# Side-chain changes in a minibinder against a peptidase C39-like protein

The target is a peptidase C39-like domain-containing protein from Roseobacter.

Target sequence: MSALVRRKQLINHDPENGKFGDCYRTCVAMVMGLDPAEVPHFCDGNPDDVSGTTGLRNWLAPQGLGVFQVIYGADTPFRDVMFSLCHLSPEIPTIITGMGTRGVNHCVVAIGGEVFCDPCNGKPVKKPFTGPAEQNDEAWWWIEVIAKVPTHG

Starting binder: MEIIYENASDEQKEEAKEVVKILLDMLSKALGPRKGYDVVVRIRNDDDTIYVAVSALNKDGKIVAQVSVPIR

Predicted structure:
């Protein structure tokens, strides 16, 4: 309903100084129409916190929302990921996670097969990633859509 | 299509059926015009969370695309 608004992340990633980048919660804020400060930092480096997508899912569940994940294999070029996402849902914003240009996993918001906003600078970029995201010795493109969770069947 | 159940009760299997239909539709759209992949459905209960995933596999058994959602 509301127009999608570009947001800049509040925390630049600098773990040597105890700062963990908040691109993920900032992307969540954009797709939900919220200010980034209203969204928990799911990747804050605190070992006592439930982090990442699990943390997001737990925060969304009381709101009747969930996270649909789409992954594409590492052999899929980014342009083909974006082309396929345009066919999946050209009007729904998605959060895409890949390997950022600084060598750590990074996420952006995309809509209509185009990057809408890279939270690093609050602007669209053409080449936000050097490759798919890496976790647990595996590499994939991760795409997340926040939507109402289907109830029972 | 292969369906794999992991720790799912009969009630959880029934609960997952409609989600599987939605995820299969999403997988088809995520593949776009690409066809000829094997499809695997996985329904896993992990500590009272039901994870439903549908995967498209190439001939080497590698995931080309997957759509998943946890349901409670």
């Amino acid at each position: 309903m509301s127009a999608l608004v570009r947001r800049k992340q509040l925390i630049n990633h600098d773990p040597e100084n105890g700062k963990f980048g908040d691109c993920y919660r900032t992307c969540v804020a954009m797709v939900m129409g919220l200010d980034p400060a209203e969204v928990p930092h799911f990747c804050d480096g605190n070992p006592d916190d439930v982090s990442g997508t699990t943390g997001l899912r737990n925060w969304l569940a009381p709101q009747g929302l969930g996270v649909f994940q789409v992954i594409y294999g590492a052999d899929t070029p980014f342009r083909d990921v974006m082309f396929s996402l345009c066919h999946l849902s050209p009007e729904i914003p998605t959060i895409i996670t890949g390997m950022g240009t600084r060598g750590v996993n990074h996420c952006v918001v995309a809509i209509g097969g185009e990057v809408f906003c890279d939270p690093c600078n609050g602007k669209p970029v053409k080449k936000p990633f050097t490759g798919p995201a890496e976790q647990n010795d595996e590499a994939w493109w991760w795409i997340e859509v926040i939507a109402k969770v289907p109830t029972h069947g | 299509m292969e369906i794999i159940y992991e720790n799912a009760s009969d009630e959880q299997k029934e609960e997952a059926k409609e989600v599987v239909k939605i995820l299969l539709d999403m997988l088809s759209k995520a593949l776009g015009p690409r066809k000829g992949y094997d499809v695997v459905v996985r329904i896993r209960n992990d500590d009272d969370t039901i994870y439903v995933a549908v995967s498209a596999l190439n001939k080497d058994g590698k995931i080309v695309a997957q759509v998943s959602v946890p349901i409670r």

All structures and binding effects described here come from computational prediction, and none has been measured.

Trial 1. A to T at position 30 is predicted to be harmful. A30, in the binder's first helix, rests against target Y72 and makes a backbone hydrogen bond to it. With threonine, the complex can no longer be modelled with confidence. A branch so near the backbone may suit this helical site poorly. Alanine stays.

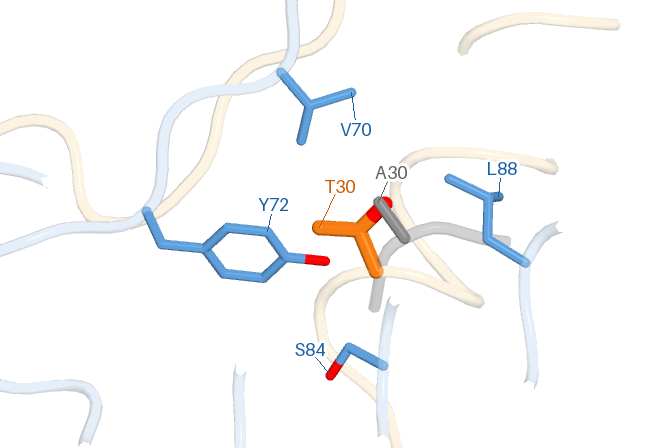
A to T at binder position 30 near target Y72 and L88, with the old side chain gray, the new one orange and target residues blue. These views use one predicted model apiece and draw its polar contacts as dashes; the text follows the consensus of the predictions, so the two can differ.

Trial 2. With P to H at position 70, predicted binding is greatly improved. Both residues touch target R57 from the binder's fourth strand. Binder I63 now also reaches target W140, and binder V69 reaches target V149. Proline restricts the backbone, so removing it may let the strand settle better. The mutation enters the working design.

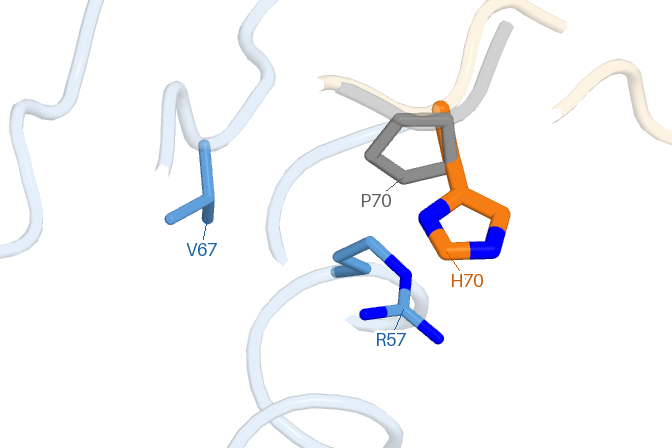
P to H at binder position 70, with target R57 and V67.

Trial 3. Three mutations, S to T at position 9, V to A at 19 and R to Q at 72, leave predicted binding essentially unchanged. Position 9 makes no lasting target contact. The other two, previously unengaged, now graze the target: A19 at P150, and Q72 at A61, T151 and H152. Binder I22 also meets target F68. These additions seem to matter little, and none of the mutations is kept.

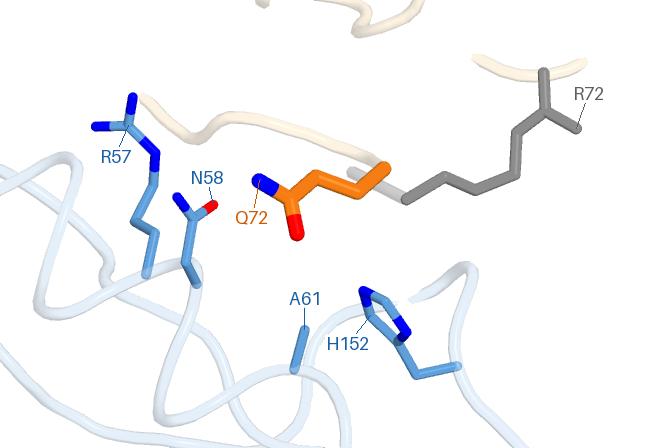
R to Q at binder position 72, with target R57, N58, A61 and H152.

Trial 4. After L to M at position 23, K to L at 29 and I to N at 63, the modelled interface deteriorates sharply. The three positions still touch target F68, L88 and W140, respectively. Elsewhere, binder I22 loses target P150 and binder V69 loses target V149. The binder may have shifted away from that nonpolar loop, but no single mutation can be blamed. The set is dropped.

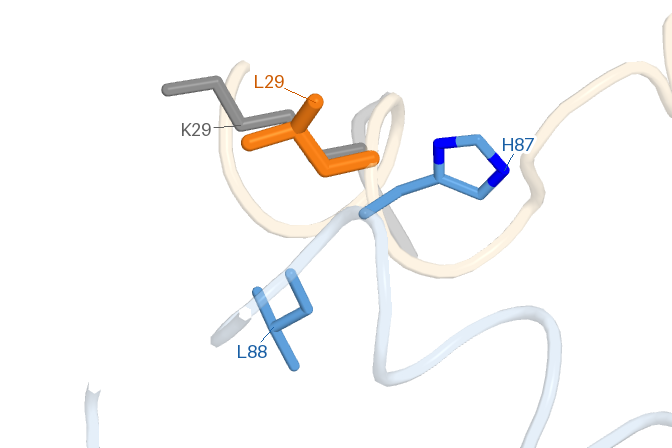
K to L at binder position 29, with target H87 and L88.

Trial 5. I to V at position 71 is predicted to be harmless. Either side chain lies against target V149, so the extra carbon of isoleucine appears dispensable. With nothing gained, the working design retains isoleucine.

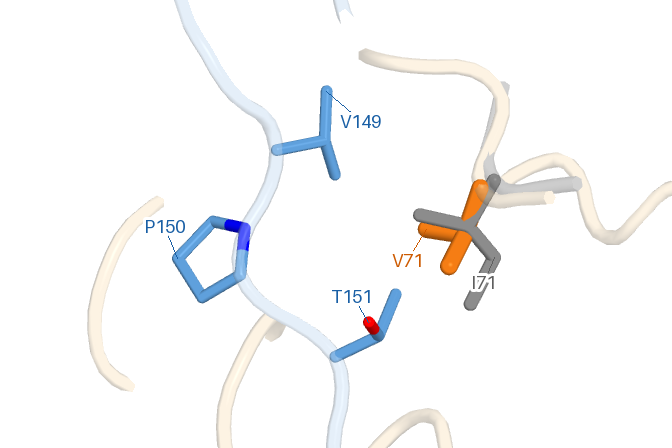
I to V at binder position 71, with target V149, P150 and T151.

Trial 6. A binder with A to Y at position 30, I to V at 63 and S to N at 68 is predicted to bind far more weakly. Binder Y30 keeps the backbone bond to target Y72, lies against target V70, Y72 and L88, and hydrogen-bonds to target S89. Binder V63 retains target W140, while binder N68 adds a hydrogen bond and side-chain contact to the backbone pairing with target Q69. However, binder M26 loses target L88. The tyrosine may displace it, though the mutations are not tested separately. New contacts need not make a better design, and this one is discarded.

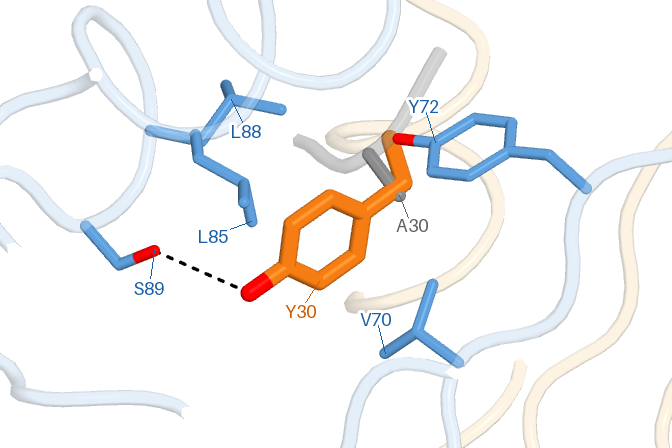
A to Y at binder position 30, with target V70, Y72, L85, L88 and S89.

Trial 7. For A to H at position 65, the predicted effect is negative. Histidine preserves this strand position's contact with target Y72 and adds a hydrogen bond to the backbone of target I71. In the binder's helix, though, M26 loses target F68 and L88, and K29 also loses L88. The polar ring may push the helix off this hydrophobic patch. Alanine remains.

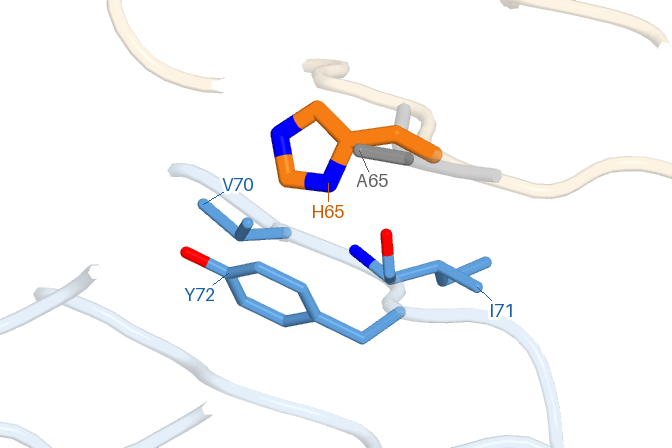
A to H at binder position 65, with target V70, I71 and Y72.

Trial 8. Predicted binding is reduced by K to N at position 29, Q to E at 66 and S to H at 68. Binder N29 still touches target L88, and binder E66 keeps both backbone pairing and side-chain contact with target I71. Binder H68 stays paired with target Q69, adding a hydrogen bond and side-chain contact there. These contacts do not explain the decline, and the working design stands.

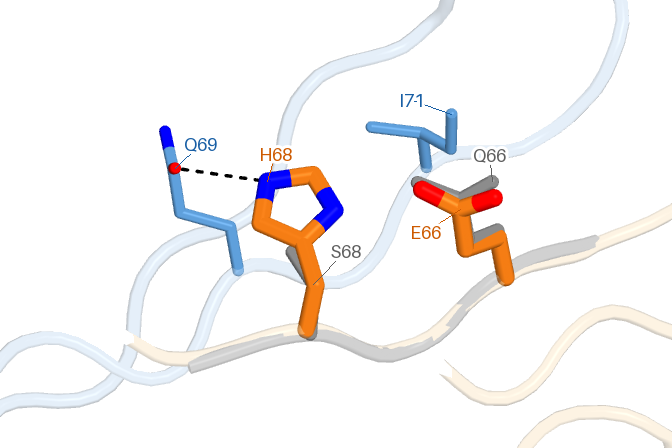
S to H at binder position 68 and Q to E at 66, with target Q69 and I71.

Trial 9. Together, M to F at position 26, Q to Y at 66 and H to W at 70 are predicted to be very harmful. The target partners persist: F68 and L88 for position 26, I71 for 66, and R57 for 70. The larger aromatic side chains may fit less well, but the contacts reveal no culprit. None is adopted.

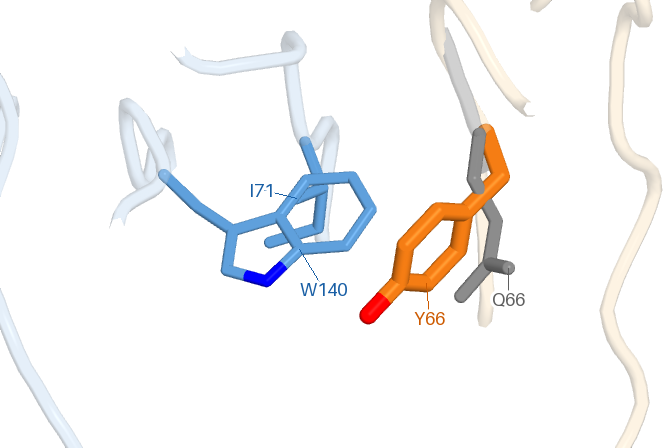
Q to Y at binder position 66, with target I71 and W140.

Trial 10. The combination of E to D at position 15, Q to L at 66 and S to T at 68 has a neutral predicted effect. Position 15 only brushes target H152 in either form. Binder L66 lies against target I71 as glutamine does, and binder T68 adds a hydrogen bond to target Q69. Both preserve the strand pairing, which uses backbone atoms and can therefore survive side-chain changes. The working design is unaltered.

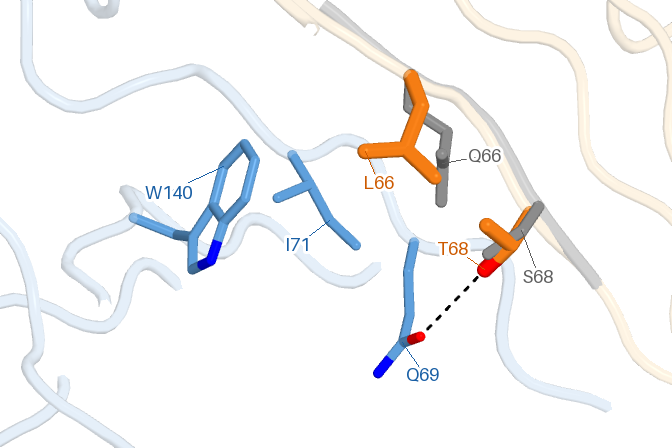
Q to L at binder position 66 and S to T at 68, with target Q69, I71 and W140.

Trial 11. K to M at position 29 leaves predicted binding unchanged. Both side chains touch target L88, suggesting that lysine contributes through its carbon chain and that its charge matters little. Lysine stays.

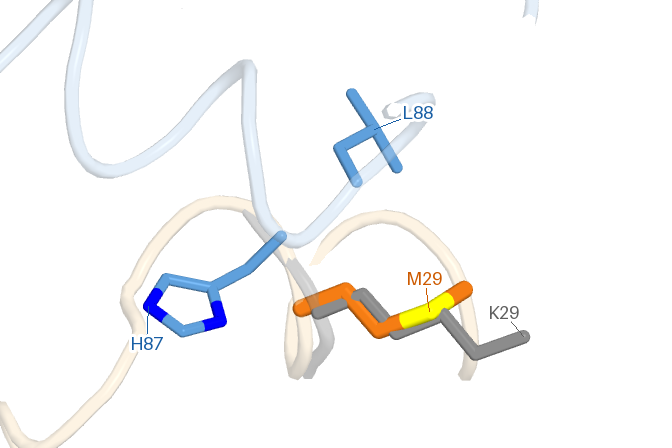
K to M at binder position 29, with target H87 and L88.

Trial 12. A to M at position 30 is predicted to be harmless. Methionine rests against target V70 and Y72, but the backbone bond to Y72 disappears. Binder A65 also loses target Y72, and binder V67 loses target V70, so gains and losses may cancel. Since this long, unbranched residue is tolerated, size alone cannot explain the threonine result in trial 1. Alanine is retained.

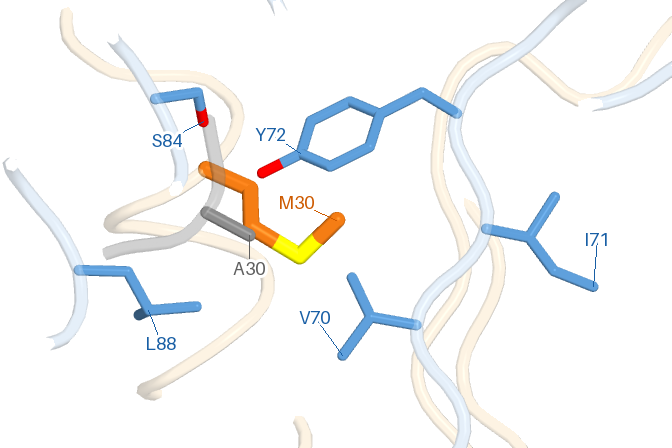
A to M at binder position 30, with target V70, I71, Y72, S84 and L88.

Trial 13. With G to M at position 32, D to G at 48 and R to Q at 72, the binder is predicted to bind more tightly. Loop position 32, previously unengaged, now lies against target H87 and makes a backbone hydrogen bond to target S84. Positions 48 and 72 have no stable target contact before or after. Methionine is thus the likeliest contributor, although it is not tested alone. All three mutations join the working design.

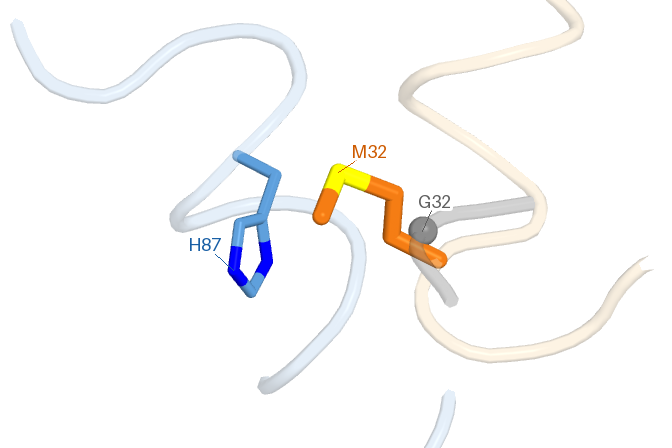
G to M at binder position 32, with target H87.

Trial 14. I to V at position 71, now in the updated working design, again has a neutral predicted effect. Valine keeps target V149 and also touches target T151, while binder Q72 reaches target A61. These peripheral contacts seem to add little, so isoleucine stays.

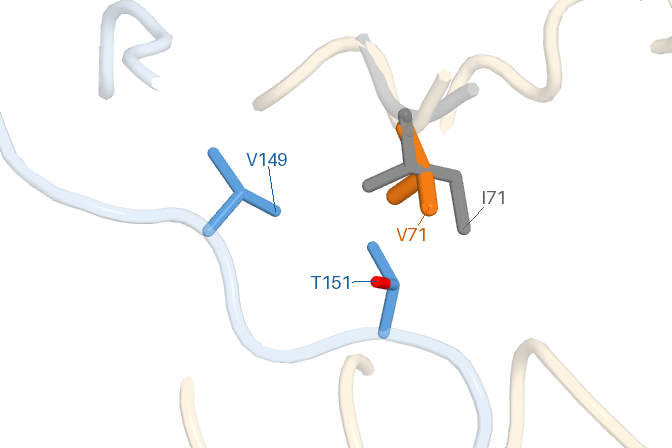
I to V at binder position 71, with target V149 and T151.

Trial 15. On changing A to I at position 65, V to A at 67 and V to A at 69, the modelled interface improves. Binder I65 keeps target Y72. Binder A67 only skims target Q69 and V70, where valine rested against V70, and binder A69 keeps target F68 but gives up V149. Elsewhere, binder E18 meets target P150 and binder Q72 hydrogen-bonds to target N58. Binder K29 and I71 lose target L88 and V149, respectively, and binder A30 loses its bond to target Y72. Redistributing bulk along the strand may seat the binder better, with no one mutation shown to be responsible. All three are carried forward.

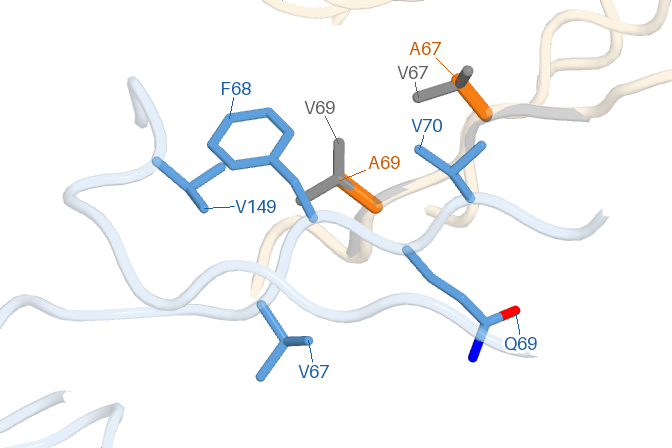
V to A at binder positions 67 and 69, with target V67, F68, Q69, V70 and V149.

Trial 16. V to Q at position 64 is predicted to be harmful. The backbone pairing with target G73 remains, and glutamine adds a hydrogen bond to target T76, so the contacts do not account for the result. Valine's preference for strands may matter more than that bond. Valine is kept.

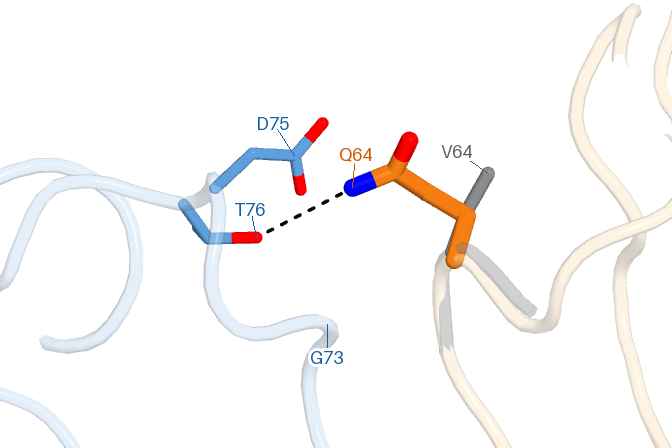
V to Q at binder position 64, with target G73, D75 and T76.

The best design overall comes from trial 15 and carries the mutations of trials 2, 13 and 15. Its interface is modelled with confidence, and it is predicted to bind far more tightly than the starting binder.

Final binder: MEIIYENASDEQKEEAKEVVKILLDMLSKALMPRKGYDVVVRIRNDDGTIYVAVSALNKDGKIVIQASAHIQ

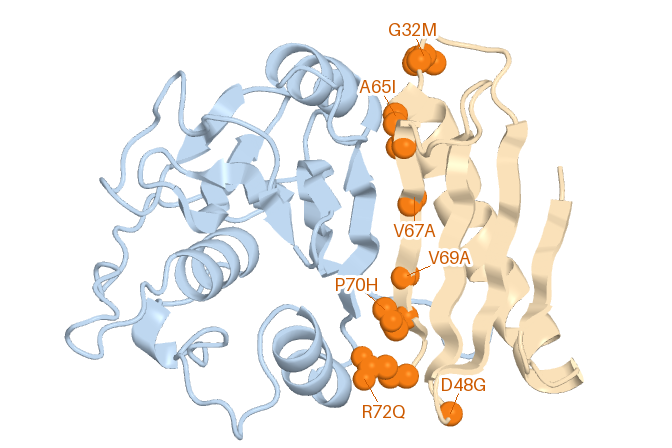
The whole final complex, with the target pale blue, the binder pale orange and side chains that differ from the start as orange spheres.

The predictions favor a binder that pairs with the target's strand, with binder V64, Q66 and S68 making backbone hydrogen bonds to target G73, I71 and Q69. Along this binder strand, they favor valine at 64 and histidine over proline at 70, beside target R57. They also favor, as a set, isoleucine at 65 against target Y72 and small alanines at 67 and 69.

The binder's helix supplies nonpolar cover: I22, L23 and M26 meet target F68, M26 also meets target L88, and E18, V19 and I22 meet target P150. At the edges, the favored design places binder M32 against target H87, bonds the backbone of binder A30 to target S84, and bonds binder Q72 to target N58. Binder positions 29 and 71 tolerate methionine and valine, respectively.

The predictions argue against threonine at 30, histidine at 65 and glutamine at 64. More tentatively, since these appear only in combinations, they discourage large aromatics at 26, 30, 66 and 70. An added hydrogen bond is no guarantee of better predicted binding, especially when the helix loses hydrophobic contact in exchange.